# Reshaping a nanobody against a hydrogenase maturation protease

The target was a bacterial hydrogenase maturation protease of family A31.

Target sequence: MKTAIMGFGNPVRSDDAVGIYVIEELRKKLPETEDISIFDMGTAAFEVLFGLKGHDRIILVDAVLNSNEPVGTLFKVPAEEVMKAPQDDPMVFLHGMKWDQALSYTKKIMQDEYPEDIQVYLVAIENTKLEVDLSDEVKDAGDKIVQHILEDLKLPIPS

Starting nanobody: DVQLVESGGGLVQPGGSLRLSCAASGRTFSKRVMGWFRQAPGKAREFVVAIYRGVIIEDAVSLEGRFTISRDNAKNTVYLQINSLRPEDTAVYYCASMEPGGGLTRSALEKYGYWGQGTLVTVSS

Predicted starting complex, target first:
């Protein structure tokens, strides 16, 4: 099984960097393998196609504004469920995110090659100021995402 | 209206596991936010985890990933798998639900209008 893990965010915009933080932590904890690809997407959602192509399982990590949940709240989102949700759904804050638009476009291009197993992890944030540090709540959520991903991959954690 | 009935509680040793079930009656189960809360003796009722349409909502700093929610829409049932049980997990566990729709804070206890009677989990050495 080939897995792509893609982190989104801006590393100099405080809590908006949580996706990048997770990717960096995963690179420290995972050995290099042919079965796991880790992508730093930054703010460039258009490159999602590279991460999807040739992979069976996709994991996206990003921050989310306006969720109505406390900062640091973790959302585990099956991407297909959100992409098909009605516009009047209480989860409307998930529509219009860069990954949602990128996946919709990529699905039209890839057709039968489009992977169905796409899991999104989102962290509720409020602070996007020009700063390099995560708040404690968001860093803790990022660490929890790392643990979830390592458990899902069923790989021993390198010491 | 919806009725919620929890089951699966009991006495377990530390390190053990339990799977709690919440059977829901009534229409619109698949469109409802379903949540688990717990109340330890002498403490306030606290949020554990919630699920909506397959989206899972967790508090980042509590529970250390030992609590896993799932739902089976065909059976109108929500599950809570609790692993690596500790004495501090001793509590009455409640299943709760919101009305369909609305942009509500799903971790906030006061937003849930429907509650089960609770199922007791006791973790003792």
């Amino acid at each position: 099984m080939k897995t792509a893990i893609m982190g989104f965010g801006n590393p100099v915009r405080s809590d908006d960097a949580v996706g990048i933080y997770v990717i960096e932590e995963l690179r420290k904890k995972l050995p290099e393998t042919e079965d796991i690809s880790i992508f730093d997407m930054g703010t460039a959602a258009f490159e999602v196609l590279f991460g999807l192509k040739g992979h069976d399982r996709i994991i996206l990590v990003d921050a989310v504004l306006n969720s109505n949940e406390p900062v640091g709240t973790l959302f585990k989102v099956p991407a297909e469920e959100v992409m098909k949700a009605p516009q009047d759904d209480p989860m409307v804050f998930l529509h219009g995110m860069k990954w949602d638009q990128a996946l919709s476009y990529t699905k039209k291009i890839m057709q039968d090659e489009y992977p169905e197993d796409i899991q999104v992890y989102l962290v509720a944030i409020e602070n996007t100021k020009l700063e390099v540090d995560l708040s404690d709540e968001v860093k803790d959520a990022g660490d929890k995402i790392v643990q979830h991903i390592l458990e899902d991959l069923k790989l021993p954690i390198p010491s | 209206d919806v009725q919620l009935v929890e089951s699966g509680g009991g006495l377990v040793q530390p390190g053990g596991s339990l799977r709690l079930s919440c059977a829901a009656s009534g229409r619109t189960f698949s469109k409802r936010v379903m949540g688990w809360f717990r109340q330890a003796p002498g403490k306030a009722r606290e949020f554990v985890v919630a699920i909506y349409r397959g989206v899972i909502i967790e508090d980042a700093v509590s529970l250390e990933g030992r609590f896993t929610i799932s739902r089976d829409n065909a059976k109108n049932t929500v599950y809570l798998q609790i692993n690596s049980l500790r004495p501090e997990d001793t509590a009455v566990y409640y299943c709760a639900s919101m009305e369909p729709g609305g942009g509500l804070t799903r971790s906030a206890l006061e937003k849930y209008g429907y509650w089960g009677q609770g199922t007791l989990v006791t973790v003792s050495s």

Every structure and effect described here was predicted, and none rests on a binding measurement.

## CDR2 and the surface around target Met91

Trial 1 gave the nanobody isoleucine in place of Val55, arginine in place of Gly102 and isoleucine in place of Leu104. Val55, in CDR2, had rested against target Val77 and Met91, while the two CDR3 residues had only grazed target Pro90 and Glu69, respectively. Computed binding went up sharply, and this became the baseline. Ile55 kept the same partners and Ile104 stayed peripheral, but Arg102 hydrogen-bonded to the backbone of target Gln87 and lay along Asp88 and Pro90. Binder Pro100 also settled against Pro90. Fuller hydrophobic packing and a longer reach from CDR3 may both have helped.

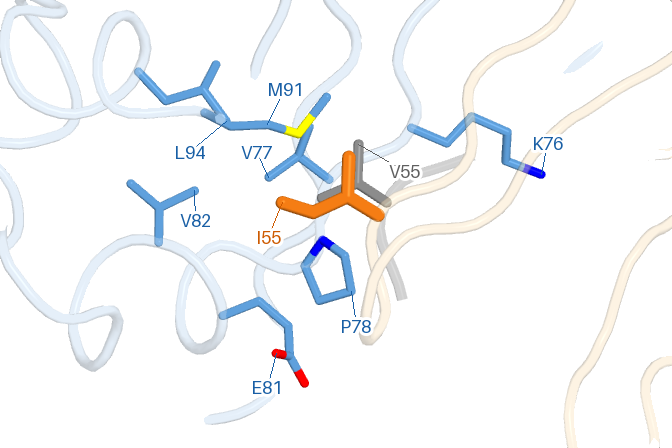
Isoleucine (orange) in place of Val55 (gray), with target residues in blue, including Val77, Met91 and Leu94. In every panel, a dashed line is a polar contact in that particular model; the text goes by what most predictions agree on, which may be fewer bonds.

Trial 2 put arginine in place of Gly54, methionine in place of Ile57 and alanine in place of Gly113. Gly54 had skimmed target Lys76, Pro78 and Glu81, Ile57 had leaned on target Phe75, and Gly113 had no lasting partner. The variant underperformed badly in silico. Arg54 formed salt bridges with target Glu80 and Glu81, and Met57 added target Met91, but binder Pro100 and Arg102 lost their packing around target Pro90. These contacts did not clearly explain so large a drop.

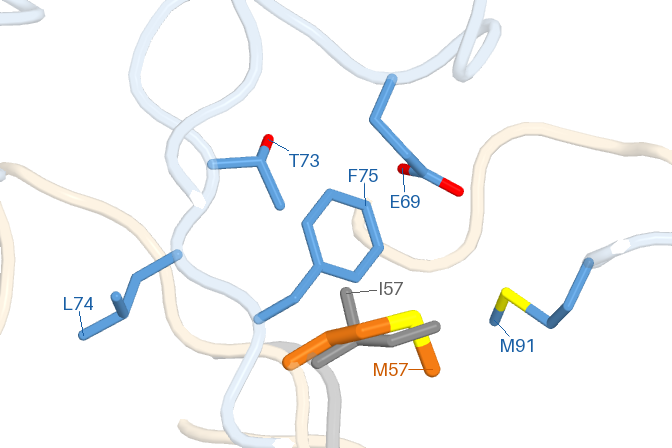
Methionine in place of Ile57, near target Phe75 and Met91.

In trial 3, phenylalanine stood in place of Tyr52 and valine in place of Ile57. Tyr52 had hydrogen-bonded to target Asp89 and pressed against it and Met91, while Ile57 had touched target Phe75. The pair was predicted to impair binding severely. Phe52, lacking the hydroxyl, lost the hydrogen bond and sat against target Pro90 and Met91. Val57 still reached Phe75, but binder Pro100 and Arg102 again lost their packing. The shorter valine may have filled its site less well, though neither mutation was tested alone.

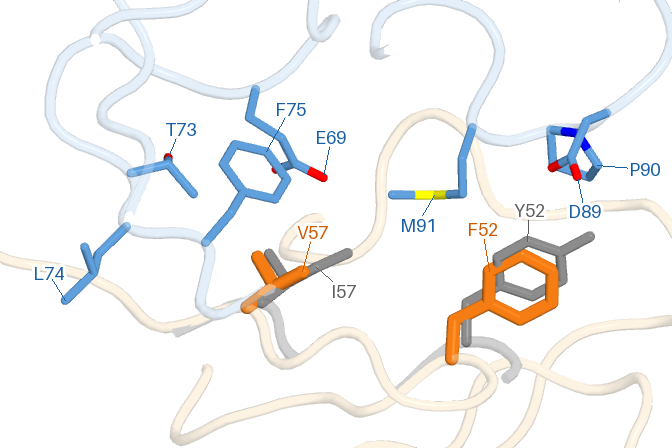
Phenylalanine in place of Tyr52 and valine in place of Ile57, with target Phe75, Asp89 and Met91.

Trial 4 tried phenylalanine in place of Ile56 and lysine in place of Arg106. Ile56 had packed against target Lys76 and paired with it backbone to backbone. Arg106 had made a backbone hydrogen bond to target Glu69 and touched Met91. Computed binding went down. Both replacements kept those contacts, and the only loss was binder Arg102's packing against target Pro90, so the cause remained unclear.

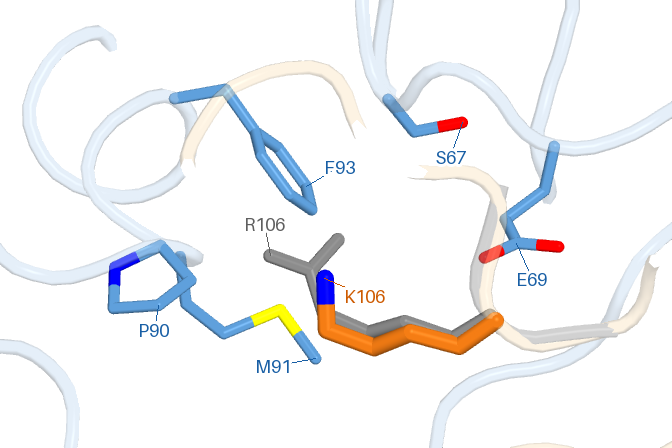
Lysine in place of Arg106, near target Glu69 and Met91.

Trial 5 introduced glycine in place of Arg53 and valine in place of Ile55. Arg53 had formed salt bridges with target Glu81 and Asp89, and Ile55 had nestled against target Val77 and Met91. Computed binding fell steeply. Gly53 held nothing steadily, and binder Tyr52 lost its hydrogen bond to Asp89, while Val55 kept its hydrophobic partners. Removing a positive charge from between two acidic residues was probably the main cost.

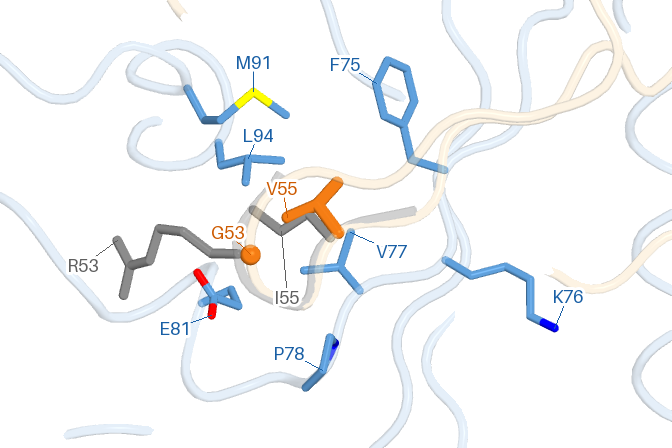
Valine in place of Ile55 and glycine in place of Arg53, with target Val77, Glu81 and Met91.

## CDR3 and the target loop at Asn68 and Glu69

Trial 6 combined histidine in place of Arg53, serine in place of Glu58, methionine in place of Arg102 and tyrosine in place of Arg106. On the target, the three arginines had respectively engaged Glu81 and Asp89, the Gln87 to Pro90 stretch, and Glu69 and Met91. Glu58 had paired with the backbone of target Leu74 and hydrogen-bonded to His148. The design underperformed by a wide margin in silico. It could not be placed reliably on the target, perhaps because so much positive charge had been withdrawn from an acidic site.

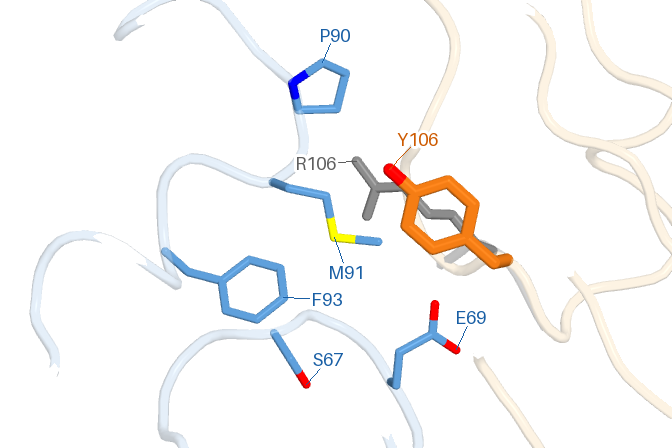
Tyrosine in place of Arg106, with target Glu69, Met91 and Phe93.

Trial 7 put serine in place of Thr105 and aspartate in place of Arg106. Thr105 had hydrogen-bonded to the backbone of target Asn68 and packed against Asn68 and Glu69, beside Arg106's own bond to Glu69. The mutations were predicted to impair binding greatly. No dependable binding arrangement emerged, and repulsion between the new aspartate and target Glu69 was a plausible reason.

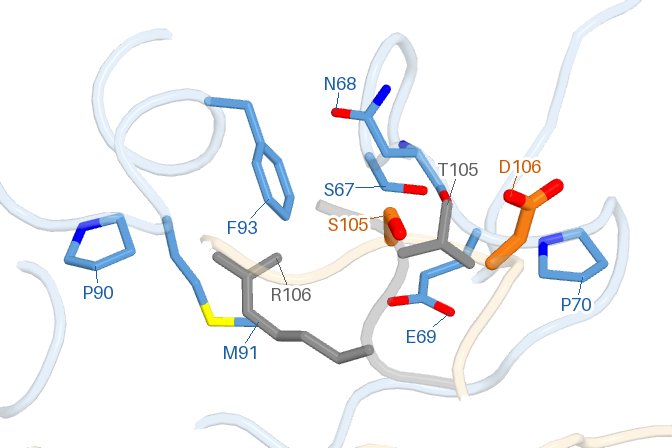
Aspartate in place of Arg106 and serine in place of Thr105, laid onto the baseline's pose beside target Asn68 and Glu69.

Trial 8 brought tyrosine in place of Arg53, tryptophan in place of Gly54, tyrosine in place of Arg102 and asparagine in place of Thr105. The old residues had respectively bridged target Glu81 and Asp89, hovered near Pro78, held the Gln87 backbone and bonded to Asn68. Computed binding dropped a long way. The complex was too uncertain to interpret, although losing Arg53's charge was again a suspect.

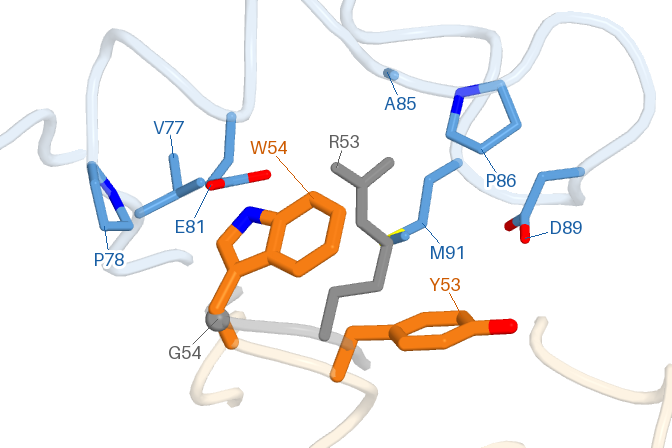
Tryptophan in place of Gly54 and tyrosine in place of Arg53, with target Pro78, Glu81 and Asp89.

Trial 9 used phenylalanine in place of Pro100, glutamine in place of Ile104 and asparagine in place of Thr105. Pro100 had rested on target Pro90, while Ile104 had brushed target Asn68 and Glu69 and Thr105 had gripped them. This combination underperformed in silico. Phe100 reached target Pro90 and Met91, and binder Arg106 gained bonds to target Ser67 and Glu69, but Gln104 and Asn105 made only glancing contact. Losing the threonine's grip may have outweighed the gains in this setting.

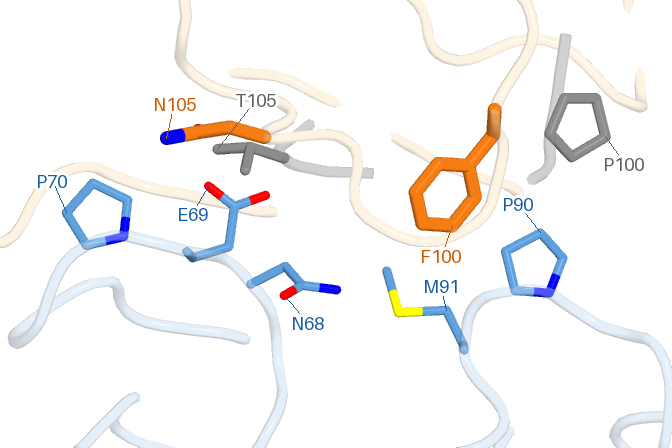
Asparagine in place of Thr105 and phenylalanine in place of Pro100, with target Asn68, Glu69 and Pro90.

Trial 10 had histidine in place of Tyr52, aspartate in place of both Gly54 and Glu58, and tyrosine in place of Thr105. Gly54 had sat near target Glu81, and the others had hydrogen-bonded to target Asp89, to Leu74 and His148, and to Asn68. A large loss of binding was predicted. With no trustworthy pose, one could only suspect that Asp54 was unwelcome near target Glu80 and Glu81.

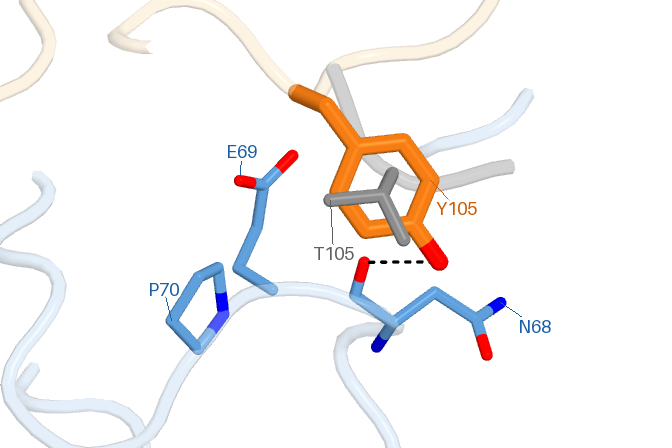
Tyrosine in place of Thr105, beside target Asn68, Glu69 and Pro70.

Trial 11 put valine in place of Ile57, tyrosine in place of Gly101, histidine in place of Thr105 and valine in place of Ser107. Ile57 had touched target Phe75, Gly101 had grazed target Pro90, and Thr105 and Ser107 had hydrogen-bonded to target Asn68 and Glu69. Computed binding went down. His105 kept the Asn68 bond and Tyr101 added little, while Val107 exchanged the Glu69 bonds for contact with target Pro70. Binder Arg102 also lost its packing. Val57 still met Phe75 but, as in trial 3, may have been too short.

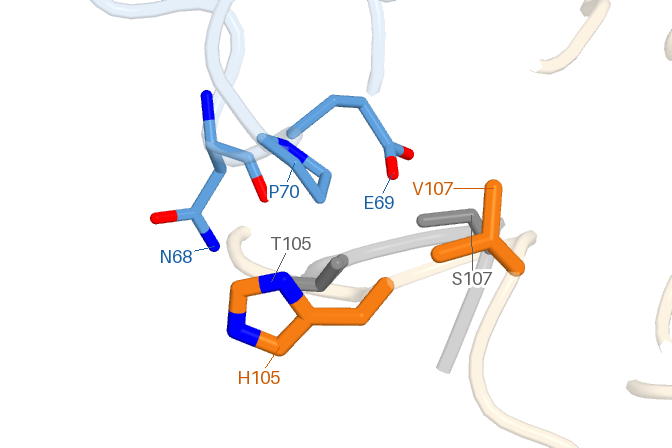
Histidine in place of Thr105 and valine in place of Ser107, with target Asn68, Glu69 and Pro70.

## The target loop around Pro90

Trial 12 paired serine in place of Tyr52 with arginine in place of Pro100. Between them, the old residues had covered target Asp89, Pro90 and Met91. The variant heavily underperformed in silico. Its position on the target was unresolved, possibly because a small serine could not replace the ring's broad packing surface.

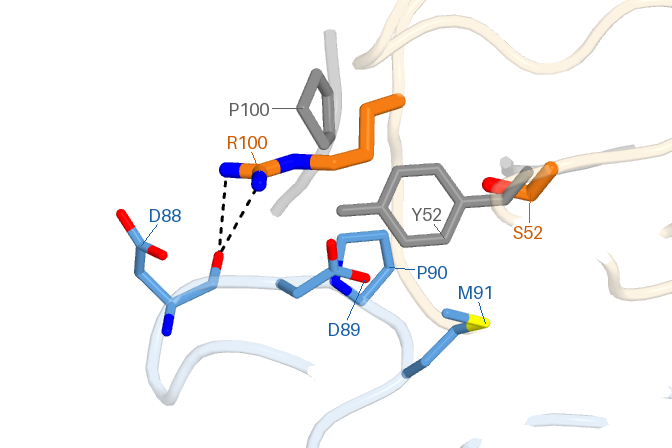
Serine in place of Tyr52 and arginine in place of Pro100, with target Asp89, Pro90 and Met91.

Trial 13 tested tyrosine in place of Arg102 and asparagine in place of Arg106. The former had contacted target Gln87, Asp88 and Pro90, and the latter Glu69 and Met91. Computed binding was essentially unchanged, and the baseline stayed. Tyr102 hydrogen-bonded to the backbone of target Asp88 and spread over Asp88, Asp89, Pro90 and Val92. Asn106 bonded to target Glu69 through both backbone and side chain. Neutral residues could apparently stand in here if they supplied contacts of their own.

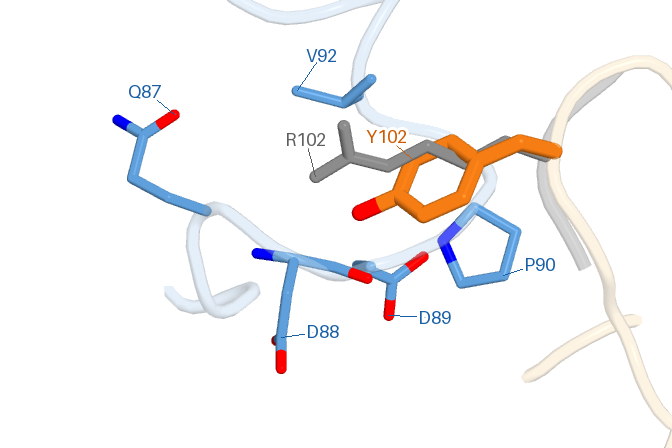
Tyrosine in place of Arg102, with target Asp88, Pro90 and Val92.

Trial 14 carried phenylalanine in place of Arg53, tryptophan in place of Gly54, isoleucine in place of Gly101 and glutamine in place of Arg102. The glycines had hardly touched the target, whereas Arg53 had bridged its Glu81 and Asp89 and Arg102 had bonded to its Gln87. The set was predicted to impair binding substantially. Trp54 lay against target Pro78 and Glu81, and Gln102 against target Pro90 and Val92, but Ile101 stayed marginal and Phe53 found no stable partner. The new packing seemingly could not repay the lost salt bridges.

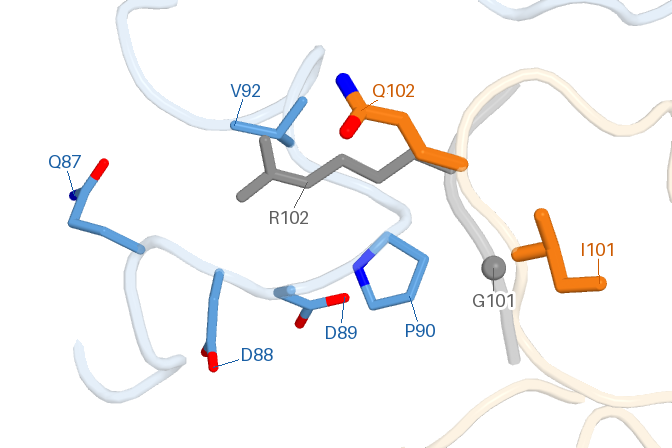
Glutamine in place of Arg102 and isoleucine in place of Gly101, with target Gln87, Pro90 and Val92.

## The target strand from Thr73 to Pro78 and its neighbors

Trial 15 put leucine in place of Ile55, threonine in place of Glu58, valine in place of Gly101 and asparagine in place of Thr105. Their respective target partners had been Val77 and Met91, Leu74 and His148, Pro90 (faintly), and Asn68 and Glu69. The design roughly matched the baseline in silico and was not kept. Leu55 added target Phe75, and Thr58 lost the His148 bond but preserved the backbone pairing. Val101 and Asn105 touched only lightly. New contacts from binder Ala60 to target Lys144 and binder Gly103 to target Asn68 may have helped offset the losses.

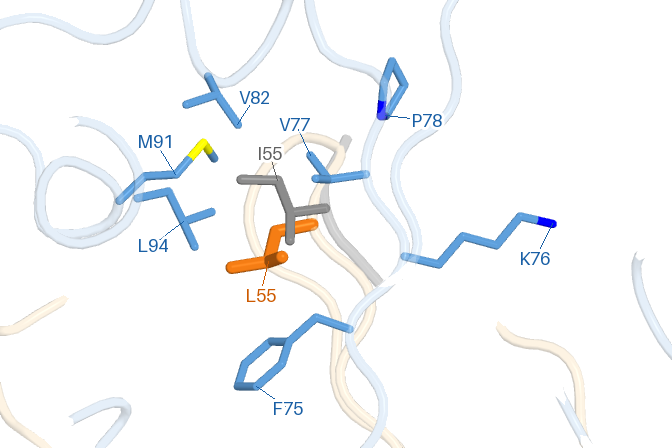
Leucine in place of Ile55, among target Phe75, Val77 and Met91.

Trial 16 combined arginine in place of Gly54, glycine in place of Pro100, lysine in place of Gly101 and alanine in place of Ser107. Gly54 had skimmed target Lys76, Pro78 and Glu81, Pro100 and Gly101 had faced target Pro90, and Ser107 had bonded to target Glu69. The variant outperformed the baseline in silico and replaced it. Arg54 lay along target Pro78 and Glu81 and formed salt bridges with Glu80 and Glu81. The new CDR3 residues made little contact, and Arg102's packing and Thr105's hydrogen bond were lost, but binder Arg106 gained a salt bridge to Glu69. Better charge matching probably helped, though trial 2 showed that Arg54 did not guarantee a gain.

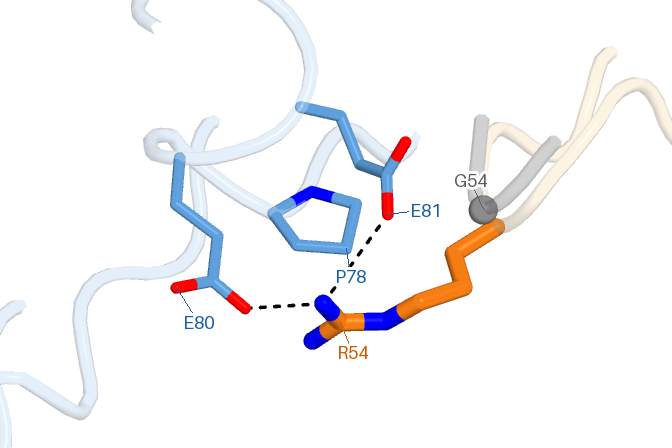
Arginine in place of Gly54, with target Pro78, Glu80 and Glu81.

Trial 17 put phenylalanine in place of Tyr52 and methionine in place of Ile57. Tyr52 had hydrogen-bonded to target Asp89 and covered Asp89, Pro90 and Met91, while Ile57 had touched target Phe75. The pair was predicted to improve binding and was kept. Phe52 retained Pro90 and Met91, and Met57 stretched across target Glu69, Thr73 and Phe75. Binder Arg53 took over the salt bridge to target Glu81 from Arg54, and Ile104 reached target Met91. Phe52 had fared poorly alongside valine in trial 3, so methionine's longer, flexible chain may have mattered. Yet Met57 had also been part of trial 2, suggesting that the surrounding sequence counted too.

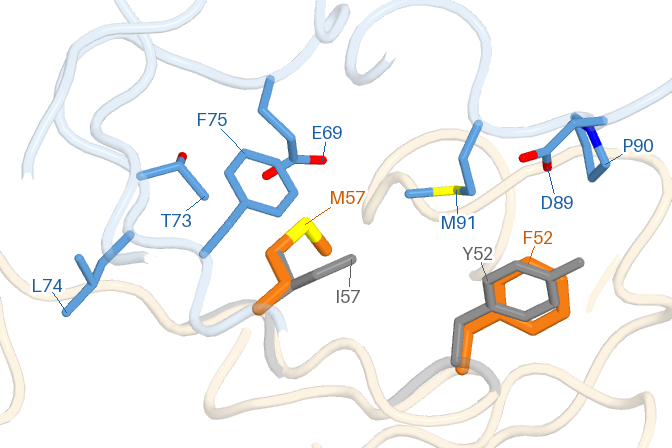
Methionine in place of Ile57 and phenylalanine in place of Tyr52, with target Thr73, Phe75, Pro90 and Met91.

## The whole interface

The best design accumulated the mutations of trials 1, 16 and 17, and it far outperformed the starting nanobody in silico.

Final sequence: DVQLVESGGGLVQPGGSLRLSCAASGRTFSKRVMGWFRQAPGKAREFVVAIFRRIIMEDAVSLEGRFTISRDNAKNTVYLQINSLRPEDTAVYYCASMEGKRGITRAALEKYGYWGQGTLVTVSS

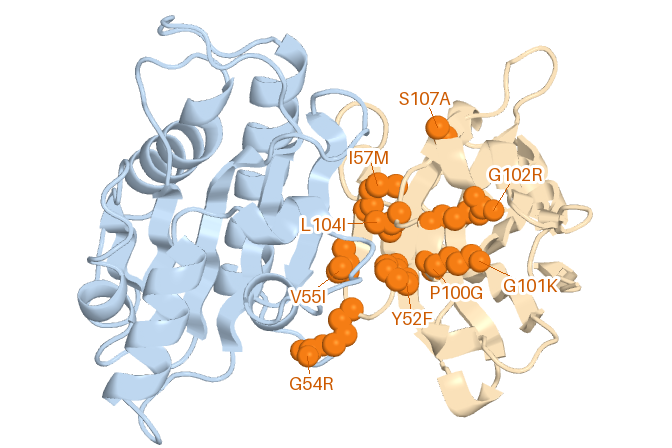
The final complex, with the target in pale blue, the binder in pale orange and side chains that differ from the start as orange spheres.

The predictions favored a CDR2 whose backbone, at positions 56 and 58, paired with target Lys76 and Leu74. Around that pairing they preferred an aromatic ring at 52 against target Met91, isoleucine or leucine at 55 against target Val77, and isoleucine or, in the final setting, methionine at 57 against target Phe75.

They also favored positive charge facing the target's acidic residues. Every variant lacking binder Arg53 fared far worse, though each carried other mutations, and Arg54 could extend the pairing to target Glu80. In CDR3, arginines at 102 and 106 served well, as did tyrosine and asparagine together, with position 106 bonding to target Glu69.

The combinations to avoid, by these predictions, included those that replaced Arg53, shrank position 52 to serine or 57 to valine, or put aspartate at 54 or 106. Since the same mutations appeared in both gains and losses, each preference was best judged alongside the rest of the sequence.